# A nanobody against a helical surface of YcnE

The surface of interest on YcnE from Acetonema longum is mostly helical, with small contributions from a loop and strand residues, and it mixes charged side chains with nonpolar ones. The binder is a 116-residue nanobody whose starting sequence has no reliably predicted position on this target. All structures and binding outcomes here are computed rather than measured.

Target sequence: MIVVHAKSKIKPECIEAFLEQAEIVIRATRAEAGCISYQLMADTVSNDSFMFVEEWTDREALDRHFKTPHFAAFGSTVKDMRLDRSVKVFQAEEIKI

Starting binder sequence: QVQLQESGGGLVQAGGSLRLSCVASGRIHSDIVSVWFRQAPGKERKFVAAISDSETLLAESVKGRFTISRDNAKNTVHLQMNSLKPEDTAVYYCHSVDFSSGRDYWGKGTQVTVSS

Modelled complex:
Amino acid sequence: MIVVHAKSKIKPECIEAFLEQAEIVIRATRAEAGCISYQLMADTVSNDSFMFVEEWTDREALDRHFKTPHFAAFGSTVKDMRLDRSVKVFQAEEIKI
Amino acid sequence: QVQLQESGGGLVQAGGSLRLSCVASGRIHSDIVSVWFRQAPGKERKFVAAISDSETLLAESVKGRFTISRDNAKNTVHLQMNSLKPEDTAVYYCHSVDFSSGRDYWGKGTQVTVSS
Repeated sequence: MIVVHAKSKIKPECIEAFLEQAEIVIRATRAEAGCISYQLMADTVSNDSFMFVEEWTDREALDRHFKTPHFAAFGSTVKDMRLDRSVKVFQAEEIKI
Repeated sequence: QVQLQESGGGLVQAGGSLRLSCVASGRIHSDIVSVWFRQAPGKERKFVAAISDSETLLAESVKGRFTISRDNAKNTVHLQMNSLKPEDTAVYYCHSVDFSSGRDYWGKGTQVTVSS
């Protein structure tokens, strides 16, 4: 399983527009084969900070996601809304309790 | 080095058609996603259309009027614009993301003006 944490710090005046664009990309991404989960989380302490939390079946599914028109459209649309961005990708195995 | 050049802009009457082209100098890979944007004077840049190997996406405001296509043999992406409206007046930019190299490229833009 592949886990992605994509953090963004958003210009205060752009937050509403960013969230609107995020809803669009989330709906499109959740329809992709190999997308297990895809959601945007807000930092309750830092109101300009958000993280996409993503789960993918394998690396091939994530690579296909990066090549989708909706991913490219989102990235290009929100590029100028960001103050900072970082992305971490993990290969992970769920531990069942 | 990849360079993008847009062409096909100009002045057209409302209801008319234009076909924009974005030609890449250099190799186009199957991993390229191409995007058209437009920017009206004093306005933010807005998404118009995108194309990958297997999928296309159009902005809601242009669905049914615009079509995006790609000719890999000529390293060219086309935006066919039909039923043009004055609201479509903008500079249109081509953007390509090369996923193999992790690089992206922008064109200089082409002006589209739709007269009422």

Numbering runs sequentially along each chain instead of following an antibody scheme. Mutations always refer to the binder, and each variant is built on and compared with the working design, the best one so far.

## The three CDR loops

The first variant combines E55D in CDR2 with F99L in CDR3. Without a dependable starting pose, neither original residue has assignable contacts. If these mutations are introduced, binding is predicted to weaken. The pose remains uncertain, so the effect of shortening the acid and removing the ring cannot be traced.

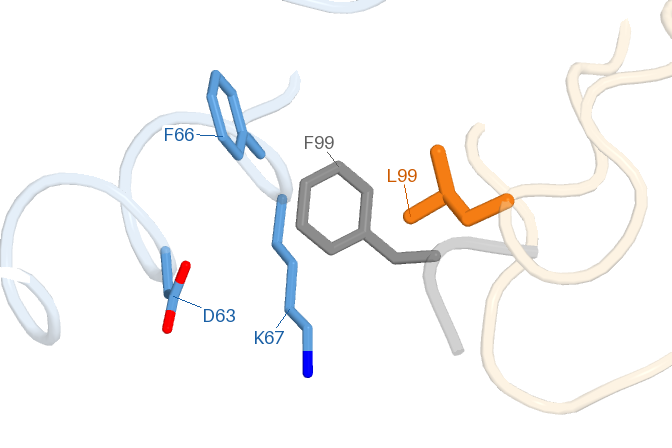
F99L near target Asp63, Phe66 and Lys67, with the old side chain gray, the new one orange and target residues blue. Here and below, any dashes link polar atoms that lie close in one sampled model; the discussion ignores those that don't recur across predictions.

S52Q and E55Q place two glutamines in CDR2, again at positions with no known partners. Provided both are present, the binder's modelled hold on the target loosens. No clear pose emerges to explain why.

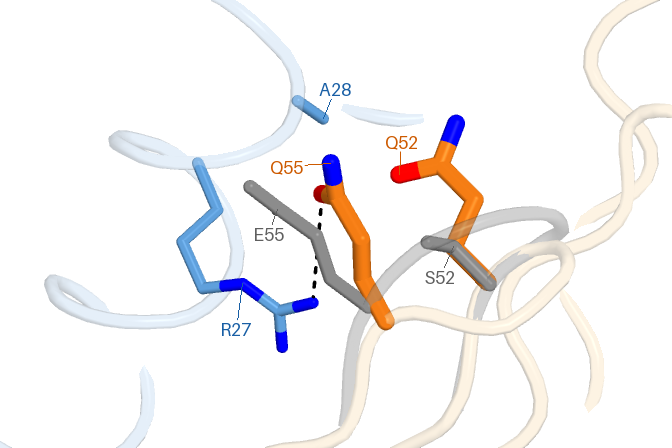
S52Q and E55Q near target Arg27 and Ala28, with the old binder laid onto the new pose.

V33F enlarges a CDR1 residue while F99G removes a CDR3 side chain, neither yet located on the target. Bearing these substitutions, the binder is predicted to bind less strongly. Its placement is still unresolved, and the starting sequence remains the working design.

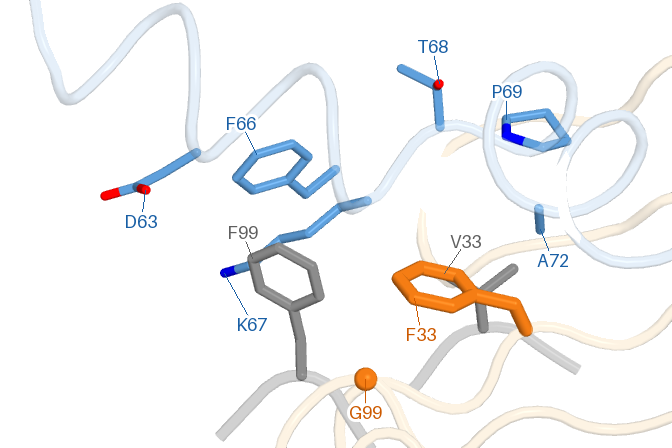
V33F and F99G with target Asp63, Phe66, Lys67, Thr68, Pro69 and Ala72.

I32N makes a CDR1 residue polar and F99Y adds a hydroxyl to the CDR3 ring, both at positions still without defined contacts. Predicted binding after these mutations is better than that of the working design, and both are carried forward. A defined pose appears, in which Tyr99 lies against target Phe66 and Lys67 and hydrogen-bonds to target Asp63. Asn32 has no persistent partner. A ring with a polar tip plausibly suits this mixed patch, although Asn32 may contribute by shaping CDR1.

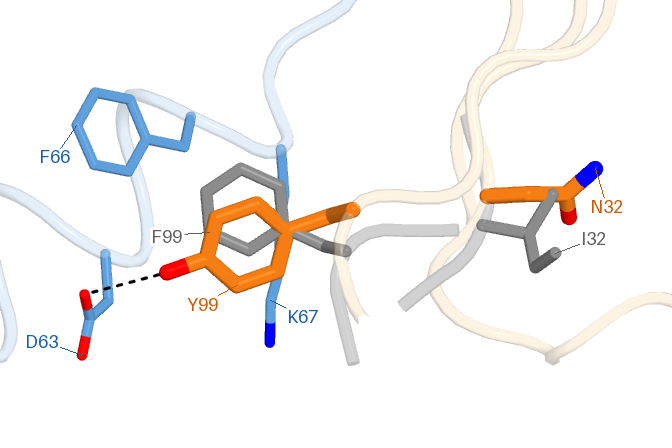
F99Y and I32N with target Asp63, Phe66 and Lys67.

## The target surface from Asp63 to Pro69

S52R replaces a serine resting on target Pro69, and Y99S replaces the tyrosine contacting target Asp63, Phe66 and Lys67. With both in place, the binder appears in the model to underperform the working design by a wide margin. The defined pose is lost. Arginine may crowd the proline, while serine is probably too short to cover the tyrosine's patch.

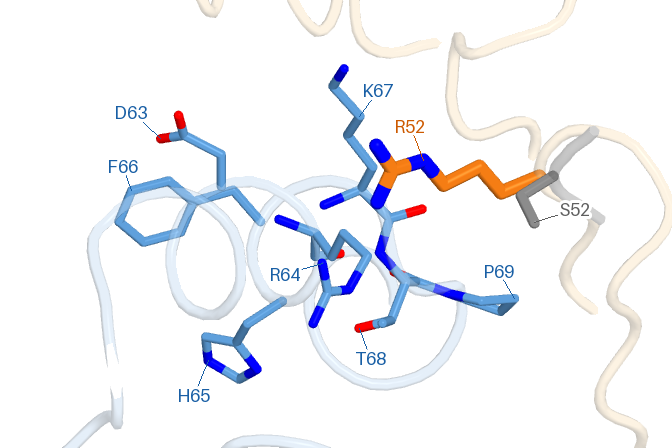
S52R beside target residues Asp63 through Pro69, with the variant laid onto the earlier design's pose.

The next variant carries D31E, A50Q and Y99F. Binder Asp31 forms a salt bridge with target Lys67, Ala50 sits against target Pro69, and Tyr99 supplies the hydrogen bond to target Asp63. If all three mutations are introduced, predicted binding weakens sharply. The binder can no longer be placed reliably. A longer acid, added bulk at the proline or the missing hydroxyl could each be responsible.

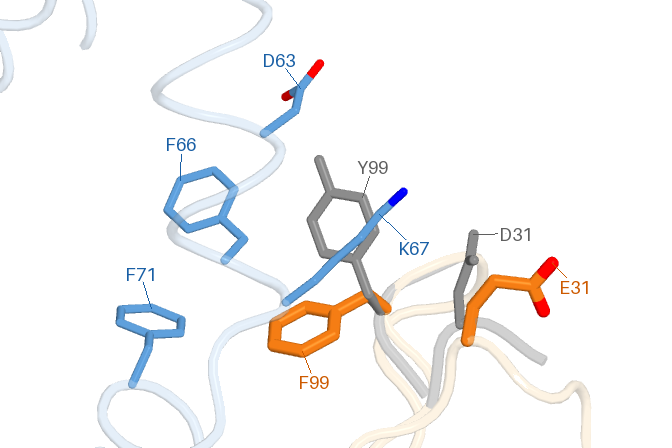
Y99F and D31E with target Asp63, Phe66, Lys67 and Phe71, the variant laid onto the earlier design's pose.

S52D puts an acid where serine meets target Pro69, and Y99S again removes the ring from target Phe66 and Lys67. Provided this pair is present, the modelled hold loosens greatly. No dependable pose survives. Position 52 has now been tried with either charge, so the shared loss of Tyr99 is a plausible cause, though any larger residue may also fit poorly at the proline.

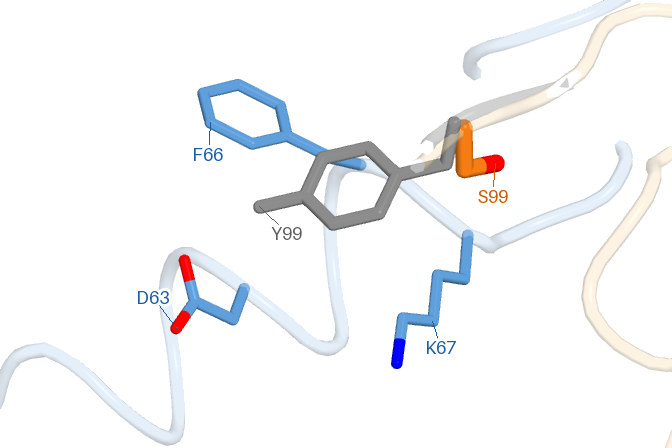
Y99S with target Asp63, Phe66 and Lys67, the variant laid onto the earlier design's pose.

S52R and Y99D alter the same two contacts, at target Pro69 and at the patch around target Phe66. Bearing these substitutions, the binder is expected to bind far less strongly, and the working design stands. The pose is again uncertain. Aspartate lacks the ring and could repel target Asp63, but its effect cannot be separated from that of the arginine.

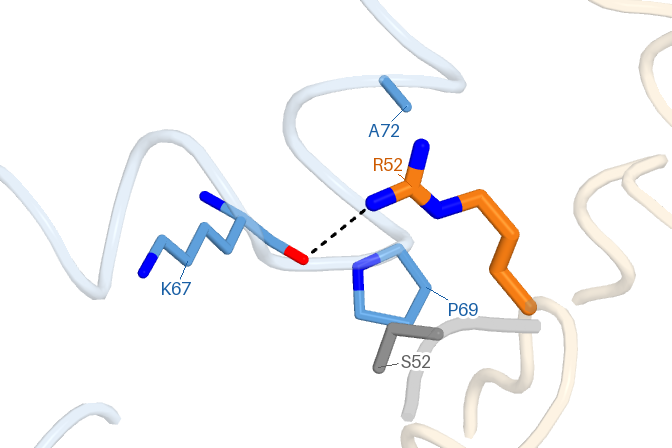
S52R with target Lys67, Pro69 and Ala72.

## CDR3 and the edges of the interface

L58Y in CDR2 accompanies V97D and D98N in CDR3. Of the original residues, only Val97 reaches the target, grazing its Ala72 and Ser76. Computed binding after these mutations is better than that of the working design, and all three are kept. Asp97 settles against target Ala72, while Tyr58 and Asn98 make no lasting contact. Binder Tyr99 exchanges packing on target Lys67 for target Phe71, and binder His95 loses its packing on target Ser76. A small shift of CDR3 toward the target's aromatic residues may explain the gain, which cannot be assigned to one mutation.

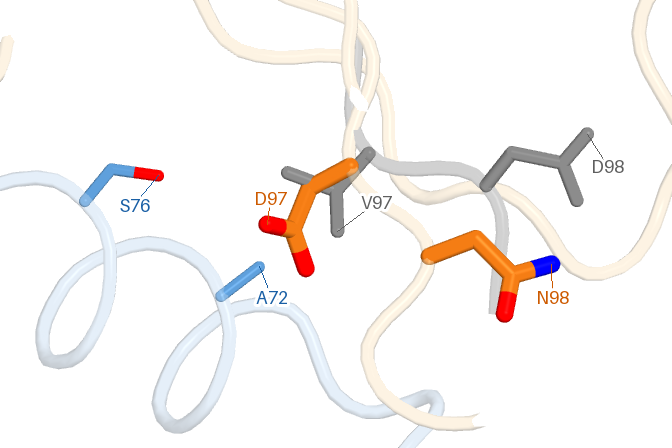
V97D and D98N with target Ala72 and Ser76.

H29S changes a CDR1 residue with no regular partner, and S100L changes a CDR3 serine that only brushes target Phe66. With these in place, the binder appears to outbind the working design in the prediction and replaces it. Leu100 packs against target Asp63 and Phe66, whereas Ser29 stays out of contact. The larger nonpolar side chain probably covers more of the phenylalanine, although it is not tested alone.

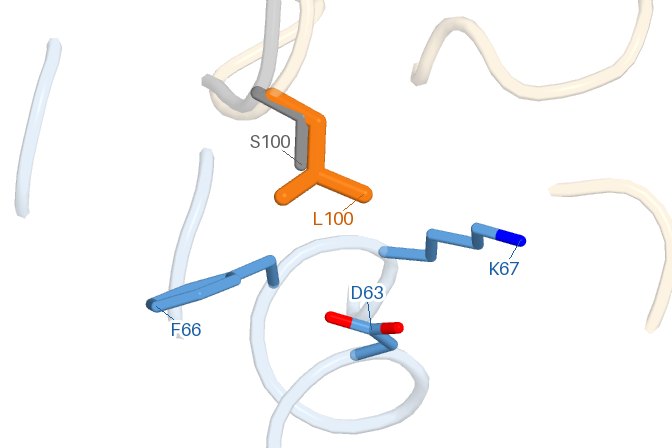
S100L with target Asp63, Phe66 and Lys67.

S54T in CDR2 and R103D in CDR3 both replace residues that make no consistent target contact. If they are introduced, binding is predicted to improve, so both join the working design. Neither new residue engages the target, but binder Asp104 gains a salt bridge to target Lys79. Reversing the neighboring charge may make this part of CDR3 more hospitable to the lysine, though a role for Thr54 is not excluded.

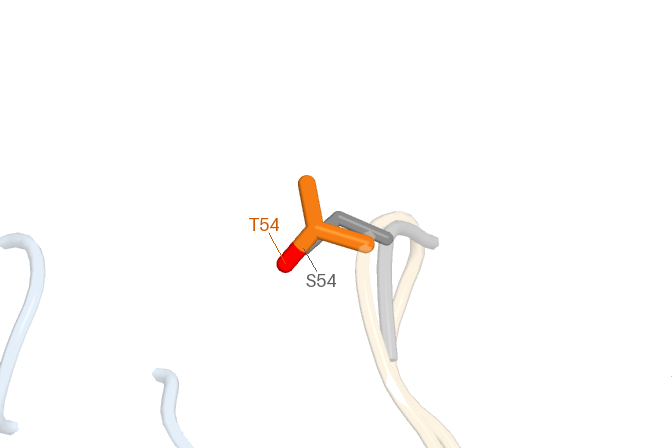
S54T, with no target residue close enough to be drawn.

## CDR2 and CDR3 across the helical face

E55Y and L57Q alter two CDR2 residues that lie on target Pro69, with Leu57 also touching target His70. Provided both are present, the predicted hold loosens considerably. The binder has no clear placement. Glutamine may be a poor substitute for leucine against these rings, and tyrosine may be too bulky beside it.

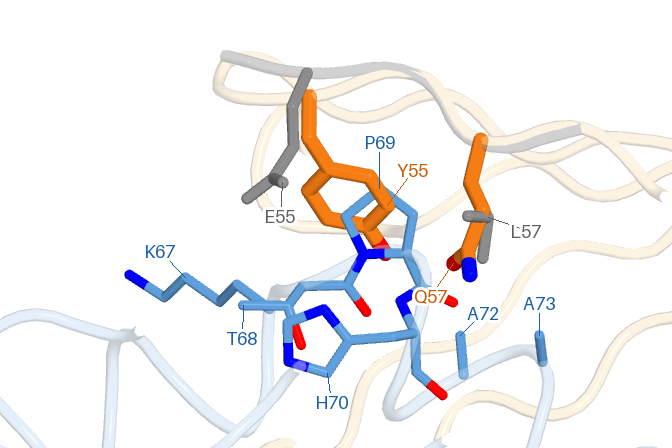
L57Q and E55Y with target Lys67 through His70, Ala72 and Ala73, the variant laid onto the earlier design's pose.

S52Q, H95Y and D104Y affect, respectively, the contact with target Pro69, a hydrogen bond now made to target Ser76 and the salt bridge to target Lys79. Bearing these substitutions, the binder is predicted to bind much less strongly. Its pose becomes unreliable. Tyr104 cannot form the salt bridge, and the other two residues may be too large for their sites.

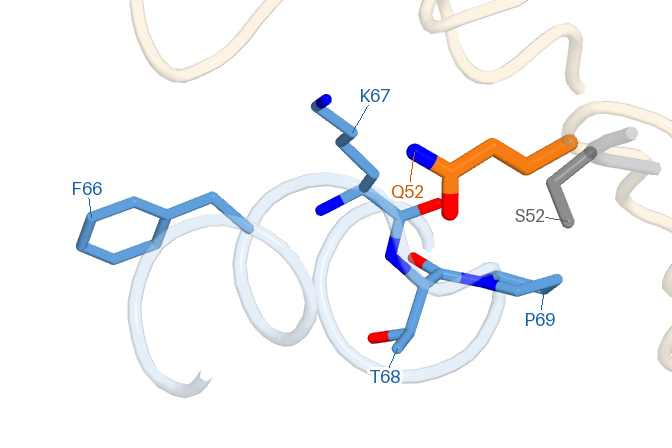
S52Q with target Phe66 through Pro69, the variant laid onto the earlier design's pose.

L57Q, H95Y and Y99L replace the leucine on target Pro69 and His70, the histidine bonded to target Ser76 and the tyrosine on target Phe66 and Phe71. Modelled binding after these mutations is far worse than that of the working design. No trustworthy pose remains. Leucine may not reproduce the ring-to-ring packing, but three separate contact sites change at once.

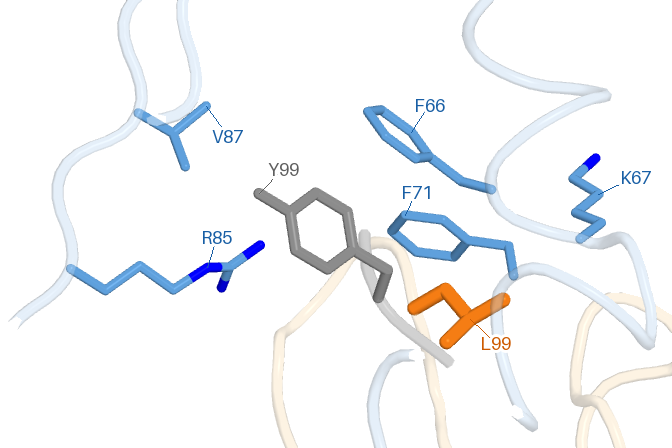
Y99L with target Phe66, Lys67, Phe71, Arg85 and Val87, the variant laid onto the earlier design's pose.

I51F enlarges a residue that skims target Pro69, and L100F enlarges the leucine on target Asp63 and Phe66. With both in place, the binder appears to underperform the working design in the computation. Phe100 keeps the leucine's partners and adds target Lys67, while Phe51 has no stable contact. These contacts do not readily explain the decline, though a ring at position 51 might disturb CDR2.

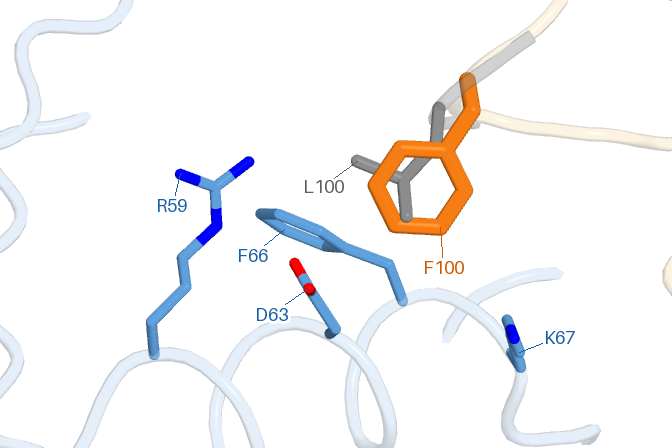
L100F with target Arg59, Asp63, Phe66 and Lys67.

A50Y and S52I enlarge two small residues against target Pro69, while H95Q replaces the histidine bonded to target Ser76. If these mutations are introduced, predicted binding weakens greatly. The defined pose disappears. Crowding at the proline is a likely reason, although glutamine may also fail to reproduce the hydrogen bond.

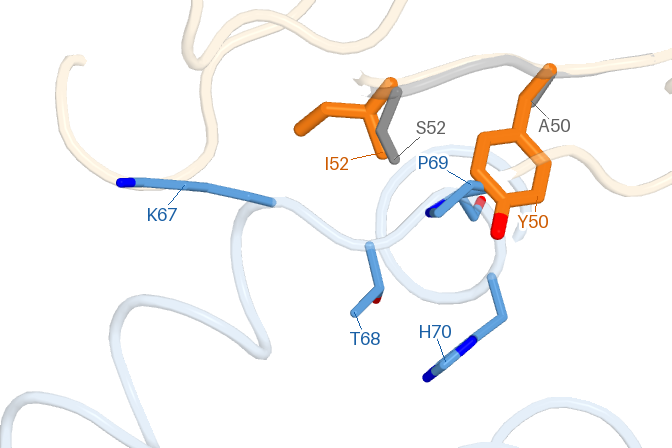
A50Y and S52I with target Lys67 through His70, the variant laid onto the earlier design's pose.

## The interface as a whole

The best design carries H29S, I32N, S54T, L58Y, V97D, D98N, F99Y, S100L and R103D. It is predicted to bind far better than the start, with a confidently modelled interface.

Final binder sequence: QVQLQESGGGLVQAGGSLRLSCVASGRISSDNVSVWFRQAPGKERKFVAAISDTETLYAESVKGRFTISRDNAKNTVHLQMNSLKPEDTAVYYCHSDNYLSGDDYWGKGTQVTVSS

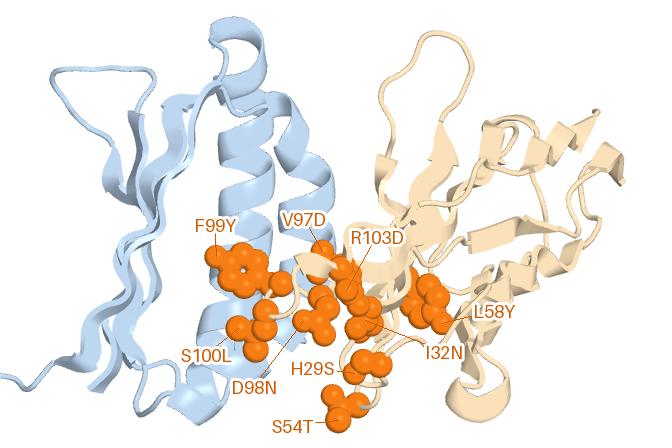
The final complex, with the target pale blue, the binder pale orange and side chains that differ from the start as orange spheres.

The predictions favor a binder that covers the target's aromatic patch, with tyrosine at position 99 against Phe66 and Phe71 and leucine at 100 against Asp63 and Phe66. Around target Pro69 they favor small residues at 50 and 52, together with Glu55 and a nonpolar Leu57 that also reaches target His70. Binder Asp31 and Asp104 pair with target Lys67 and Lys79, and binder His95 hydrogen-bonds to target Ser76. Binder Val33 and Asp97 meet target Ala72, while framework Phe37 and Phe47 rest on target Ser76 and Ala73, respectively.

Every variant changes several residues, so individual preferences remain inferences. Within that limit, the predictions argue against enlarging positions 50 to 52, replacing Tyr99 or His95, making position 57 polar, or disturbing the acids that face the two target lysines.